User: The target is an arthropod translation elongation factor EFTu/EF1A C-terminal domain-containing protein.

Target sequence: MVMAKPGTVKSHDHLETQVYVLSKEEGGRPKPFTSYFQPQMFCLTWDTSCQVTIPDKEMVMPGEDSKLILRLFKPMVIEQGQRFTLRDGMQTLGTGVVTKILPSLKEDDRQQLLEGKKAREKRLAAQSAKN

Starting nanobody, numbered sequentially: QVQLVESGGGLVQTGGSLRLSCAASGRTDSIITMGWFRQAPGKEREFVSSIRLLFDLTFYANSVKGRFTISRDNAKNTVYLQMNSLKAEDTAVYYCAASDSRTRGTIREKDFNYWGQGTQVTVSS

Folding the sequences together gives this model.
């Protein structure tokens, strides 16, 4: 539990990070990933699901460093320079550091981020019925 | 463009300890990973330990886990290998290695492209 004064601790949901992705030999997840991958971010005493964007390339291979843009499902207390771990289920994906706090997600972007599979399917089914 | 110089090797009895040092010079700002390999007579060079510097992320061969510790100087450019509870099978030439690649891992010999000349560690009964 974090004790904080009003106005001295901020929550953020949009981060630029640098991450090292473990290789298979290092005990990491053996498959590459692309943008929109949704691992869990572990930091200090909290964790949250997040969505990844890879700004500089199409995919990240095991054993690579990469800049990752992370959109957190919940705003969390974090600062530039904070270290964290990414996991995919029970597998450690990699470790990273926050390099920049980005502007907070707009409401439309948060709604798309939180959209569930069933809600998307329901919307698409409604669109098809109209045709 | 990166030079690595090992020191701290020597003769030690079983159960003893040694601390190896590896000083890097040249274009040290390009170094991403540093590590240690060893080669016993008649054997292939094998991985011992490594550290991915930006993340302070460490790796160890199973044969040395719990006995060896890799660390770095906060001033950067130097890594250490603290070797405790030494055994006869730890006798080898120990090589410092470094990589300047963000697209390689930290465990395989081919992941590293700079190598020191080696320092002898001999463990006797």

Model: All structures and outcomes here are computed, and none has been checked by experiment.

User: What does L57->N + I107->G do to the nanobody? L57 in CDR2 rests against the target's Y20 and T95, and I107 in CDR3 against its E26.

Model: This variant is expected to hurt badly, so the starting design remains the baseline. No reliable bound pose emerges. Asparagine is polar and glycine has no side chain, so lost hydrophobic packing is a plausible cause at either site.

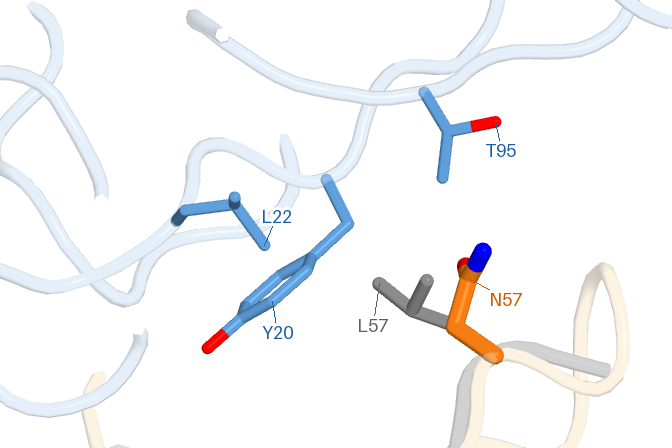
L57->N overlaid on the baseline pose near target Y20, L22 and T95, with the old side chain gray, the new one orange and target residues blue. Each close-up shows one of several predicted models, with close polar atoms joined by dashes; the text follows the consensus of the predictions, so the two can differ.

User: And L57->I + T106->F? Besides L57's packing, this involves T106 in CDR3, which hydrogen-bonds to the target's E26 through backbone and side chain.

Model: It underperforms severely in silico, and the model cannot place it with confidence. Phenylalanine lacks threonine's hydroxyl, while isoleucine branches closer to the backbone than leucine. Either could spoil the fit.

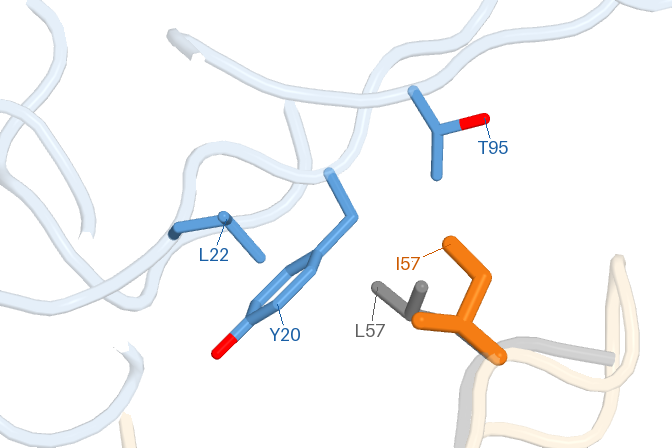
L57->I overlaid on the baseline pose near target Y20, L22 and T95.

User: What about L54->K + T103->G? L54 in CDR2 has a backbone hydrogen bond to the target's R83, and T103 in CDR3 leans on its E64.

Model: The pair is expected to hurt greatly, leaving the pose uncertain. Lysine may bring an unwelcome positive charge near the target's R83, and glycine may loosen CDR3 while giving up the E64 contact.

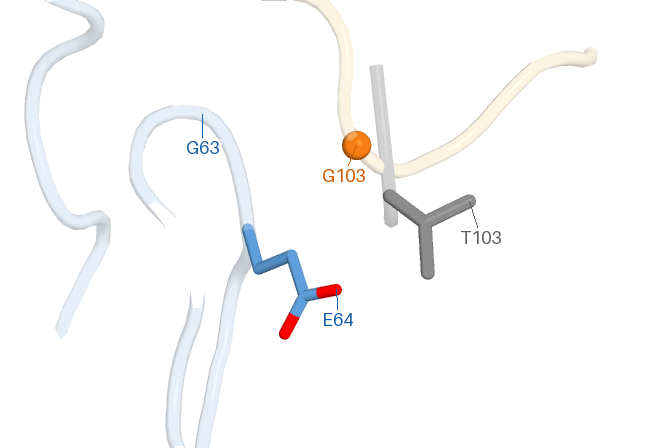
T103->G beside target G63 and E64.

User: Suppose both leucines become isoleucine, L54->I + L57->I, at the backbone bond to target R83 and the packing on target Y20 and T95.

Model: That falls far below the baseline in silico, with no dependable pose. Size and hydrophobicity are preserved, which suggests that side-chain shape matters at one or both of these CDR2 positions.

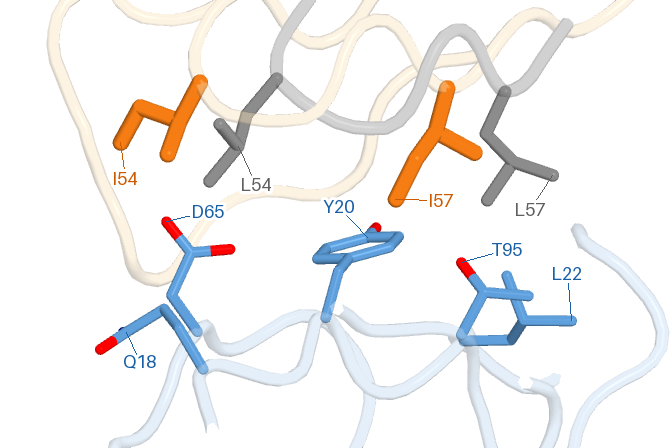
L54->I + L57->I among target Q18, Y20, L22, D65 and T95.

User: How does L57->H + T106->A fare? The old residues meet the target's Y20 and T95, and its E26, respectively.

Model: It underperforms by a wide margin in silico and finds no convincing pose. Histidine puts a polar ring in leucine's place. Alanine is unlikely to crowd anything, so if position 106 contributes, the missing hydroxyl is a likelier reason than bulk.

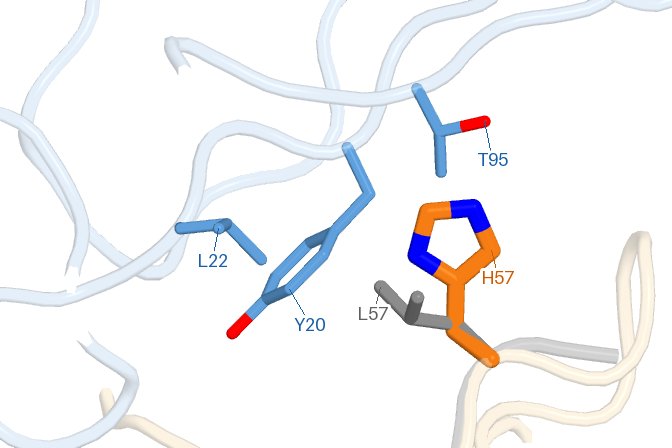
L57->H overlaid on the baseline pose near target Y20, L22 and T95.

User: Next is F55->L + F59->G, both in CDR2. F55 covers the target's Q18, V19, Y20, T95 and G96, and its backbone bonds to target R83. F59 lies against target L22 and E26.

Model: Removing both rings is expected to hurt heavily, and the complex is no longer modelled with confidence. Leucine probably covers the target's strands less fully than a flat ring, and glycine leaves nothing to pack with.

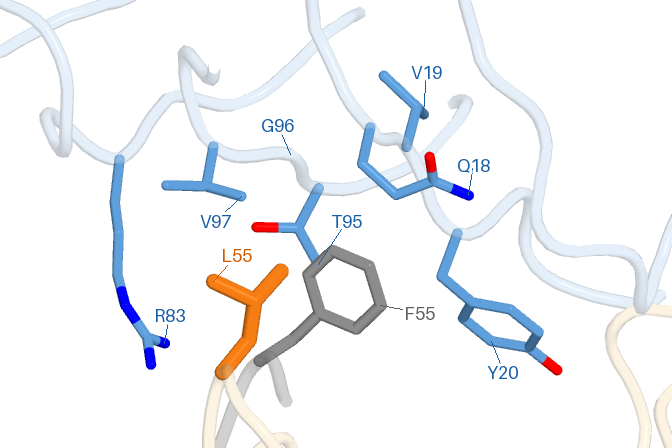
F55->L overlaid on the baseline pose near target Q18, V19, Y20, R83, T95, G96 and V97.

User: What happens with R102->K + R108->N in CDR3? R102 packs against the target's D65, with a salt bridge and a backbone-to-backbone hydrogen bond to it. R108 touches target E25.

Model: This variant outperforms the starting design in silico and becomes the baseline. K102 keeps the packing and backbone bond to target D65 but loses the salt bridge, and N108 hydrogen-bonds to target E25. Elsewhere, the binder's T106 gains contact with target Y20, while its R104 loses a backbone bond to target G63. The shorter side chains may let the loop settle differently, though neither change can be credited alone.

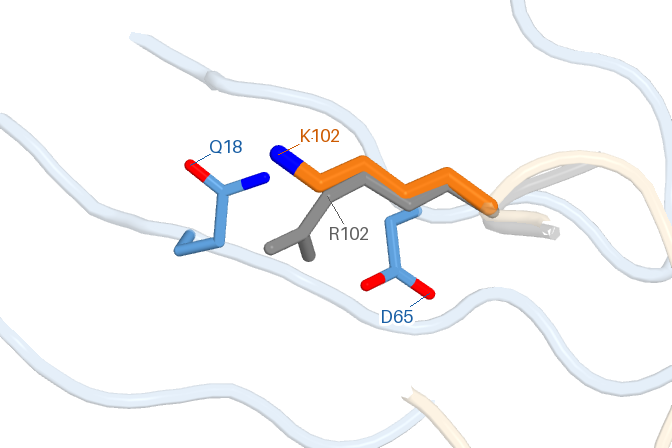
R102->K beside target Q18 and D65.

User: From there, what about L54->E + I107->Y? L54 now touches the target's Q18, and I107 sits against its E25 and E26.

Model: The variant is expected to hurt substantially, and its placement is unresolved. Glutamate adds a charge where a nonpolar side chain was packing, and tyrosine may be too large beside the target's short helix.

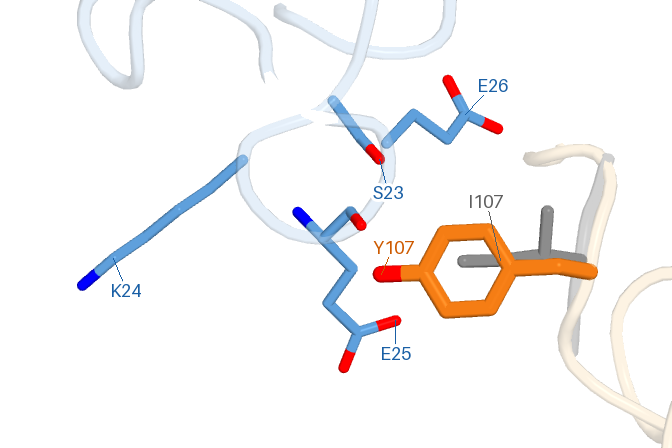
I107->Y overlaid on the baseline pose near target S23, K24, E25 and E26.

User: And I32->V + L54->F? I32 in CDR1 only grazes the target's D65, while L54 contacts its Q18.

Model: Together they are expected to help, and both join K102 and N108 in the baseline. V32 still just brushes target D65, whereas F54 keeps target Q18 and also reaches V97. A flat ring may span these strand residues in a way that leucine, isoleucine or a charged side chain cannot. That makes F54 the likelier contributor, although it is not tested alone.

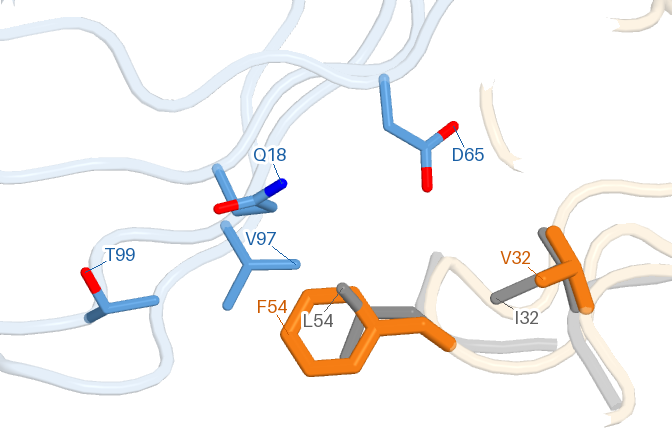
I32->V + L54->F among target Q18, D65, V97 and T99.

User: What does T58->P + E109->A do? Neither T58 in CDR2 nor E109 in CDR3 has a lasting contact with the target.

Model: It performs about the same in silico, so the baseline stays. The new residues make no lasting contact either. Target Y20 loses its packing with the binder's L57 and gains it with F59, an exchange that may balance out.

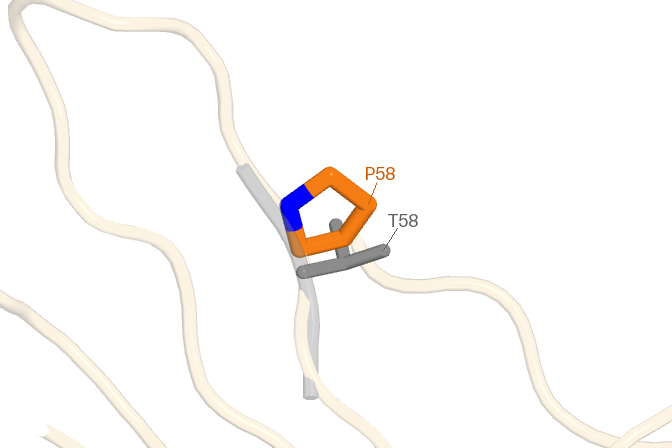
T58->P, with no target residue near enough to draw.

User: How about L53->W + E109->A? L53 in CDR2 also makes no consistent contact with the target.

Model: These changes are expected to make little difference and are not kept. W53 and A109 both stay clear of the target, which probably explains why even a large ring is tolerated at 53.

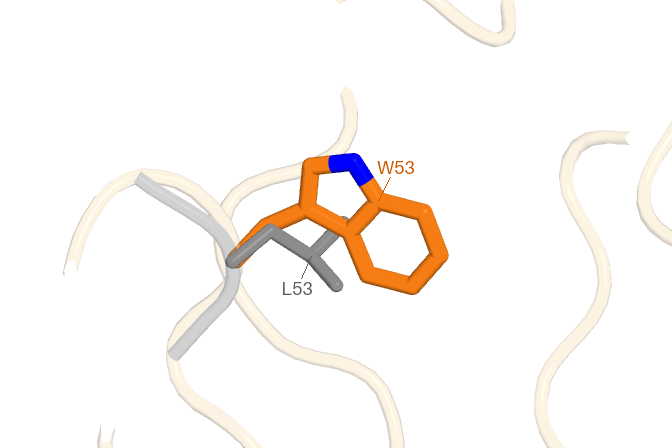
L53->W, with no target residue close enough to show.

User: Then F55->S + T106->I? F55 now lies over the target's Q18, V19, Y20, D65 and G96, retaining its backbone bond to target R83. T106 touches target Y20 and hydrogen-bonds to E26.

Model: In silico it underperforms drastically, with no trustworthy pose. Serine gives up most of the ring's packing surface, and isoleucine keeps threonine's branching without its hydroxyl. Both explanations fit the earlier variants at these positions.

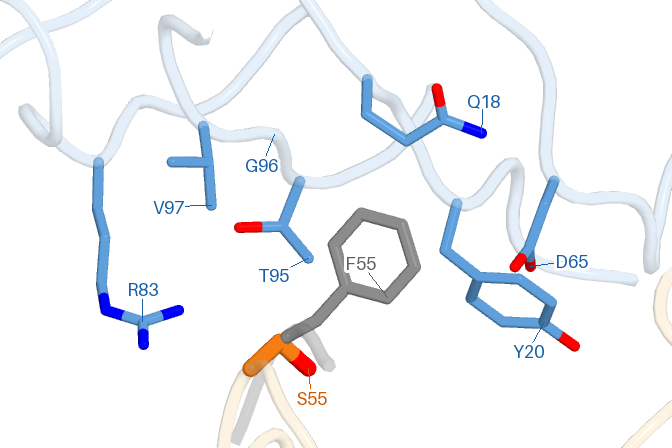
F55->S overlaid on the baseline pose near target Q18, Y20, D65, R83, T95, G96 and V97.

User: What about L57->Q + T103->N? L57 packs against the target's Y20 and T95, and T103 against its E64.

Model: A large loss is expected, and the nanobody has no well-defined position on the target. Glutamine's amide may be a poor substitute for leucine against a tyrosine ring, and asparagine lacks threonine's compact, branched shape.

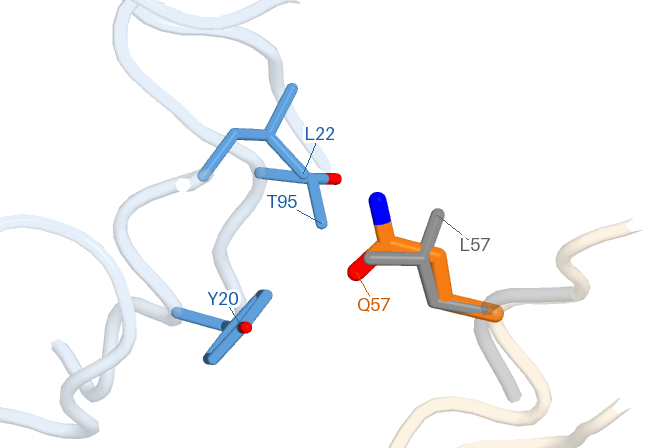
L57->Q overlaid on the baseline pose near target Y20, L22 and T95.

User: And T103->H + G105->V in CDR3? T103 rests on the target's E64, while G105 lightly brushes its Y20, E26 and G63.

Model: This one underperforms sharply in silico, without a credible pose. Valine may crowd the target or prevent a backbone turn that glycine allows. Histidine could also fit poorly where threonine sat.

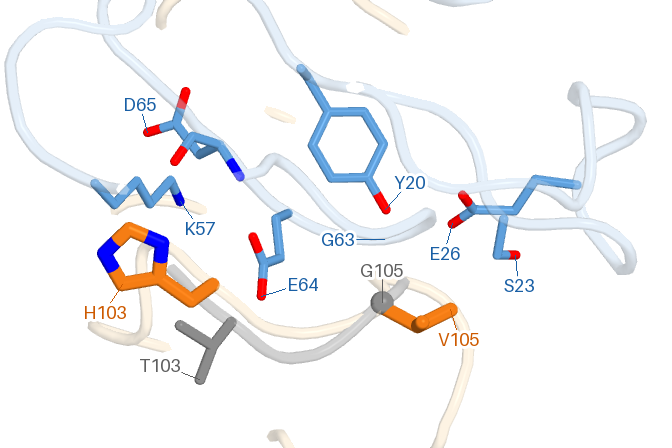
T103->H + G105->V among target Y20, S23, E26, K57, G63, E64 and D65.

User: What comes of F59->N + R104->K? F59 packs against the target's L22 and E26, and R104 in CDR3 only skims its Y20 and G63.

Model: The pair is expected to hurt, though less severely, and is not kept. N59 hydrogen-bonds to target E26, and K104 forms a backbone-to-backbone bond with target G63. These bonds apparently do not make up for losing the ring against target L22, although the lysine could share the blame.

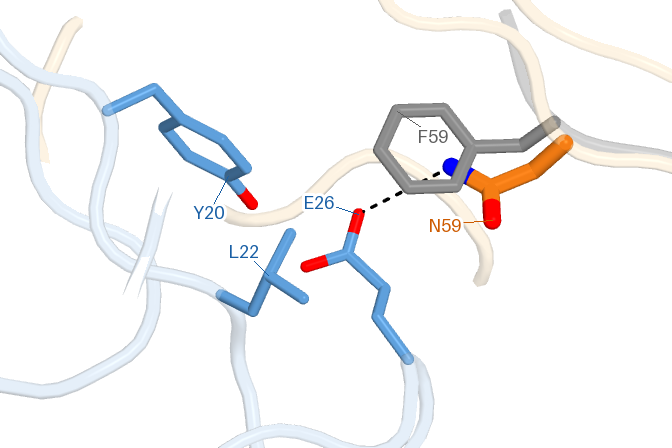
F59->N beside target Y20, L22 and E26.

User: What about R52->G + L57->D? R52 in CDR2 lies against the target's Y20 and forms a salt bridge with its D65. L57 packs on target Y20 and T95.

Model: It underperforms the baseline greatly in silico, and no pose is predicted with confidence. Glycine removes the salt bridge, and aspartate adds negative charge near an already acidic surface. Both also strip packing from target Y20, which is probably costly.

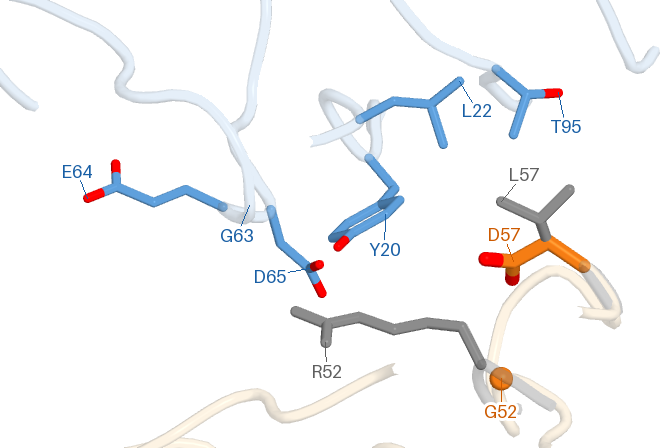
R52->G + L57->D overlaid on the baseline pose near target Y20, L22, G63, E64, D65 and T95.

User: Which design comes out best, and what does this target want?

Model: The best carries I32->V + L54->F + R102->K + R108->N. It far outperforms the starting design in silico, though its predicted interface is only moderately confident.

Final sequence: QVQLVESGGGLVQTGGSLRLSCAASGRTDSIVTMGWFRQAPGKEREFVSSIRLFFDLTFYANSVKGRFTISRDNAKNTVYLQMNSLKAEDTAVYYCAASDSKTRGTINEKDFNYWGQGTQVTVSS

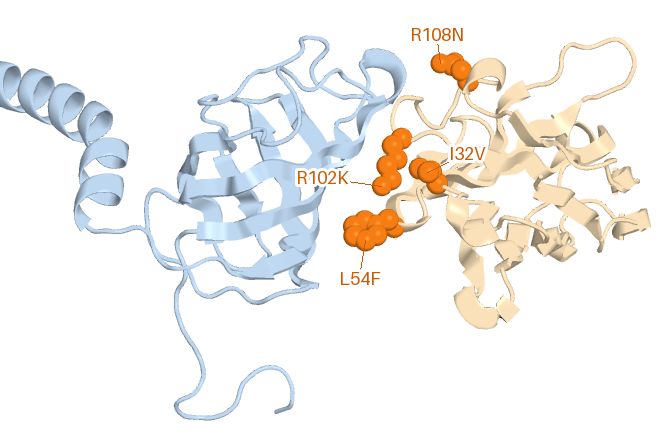
The whole final complex, with the target pale blue, the binder pale orange and side chains that differ from the start as orange spheres.

The predictions favor an aromatic and hydrophobic CDR2 against the target's strands: F54 on target Q18 and V97, F55 across the surface around target V19 and G96, L57 on target Y20 and T95, and F59 on target L22 and E26. The binder's R52 adds both packing on target Y20 and a positive partner for D65.

In CDR3, they favor K102 making a backbone bond with target D65, where a second salt bridge appears dispensable. Compact side chains suit the rest: T103 against target E64, glycine at 105, T106 with its hydroxyl at target E26, and I107 against target E25 and E26. N108 is retained, but its bond to target E25 is not among the final design's steady contacts. Binder positions 53, 58 and 109 tolerate the changes tried without a gain.

The predictions argue against shrinking the CDR2 rings, putting charge at 54, replacing L57 even with isoleucine, removing the hydroxyl at 106, or adding bulk at 103, 105 or 107. Since every variant pairs two changes, each of these single-position preferences remains an inference.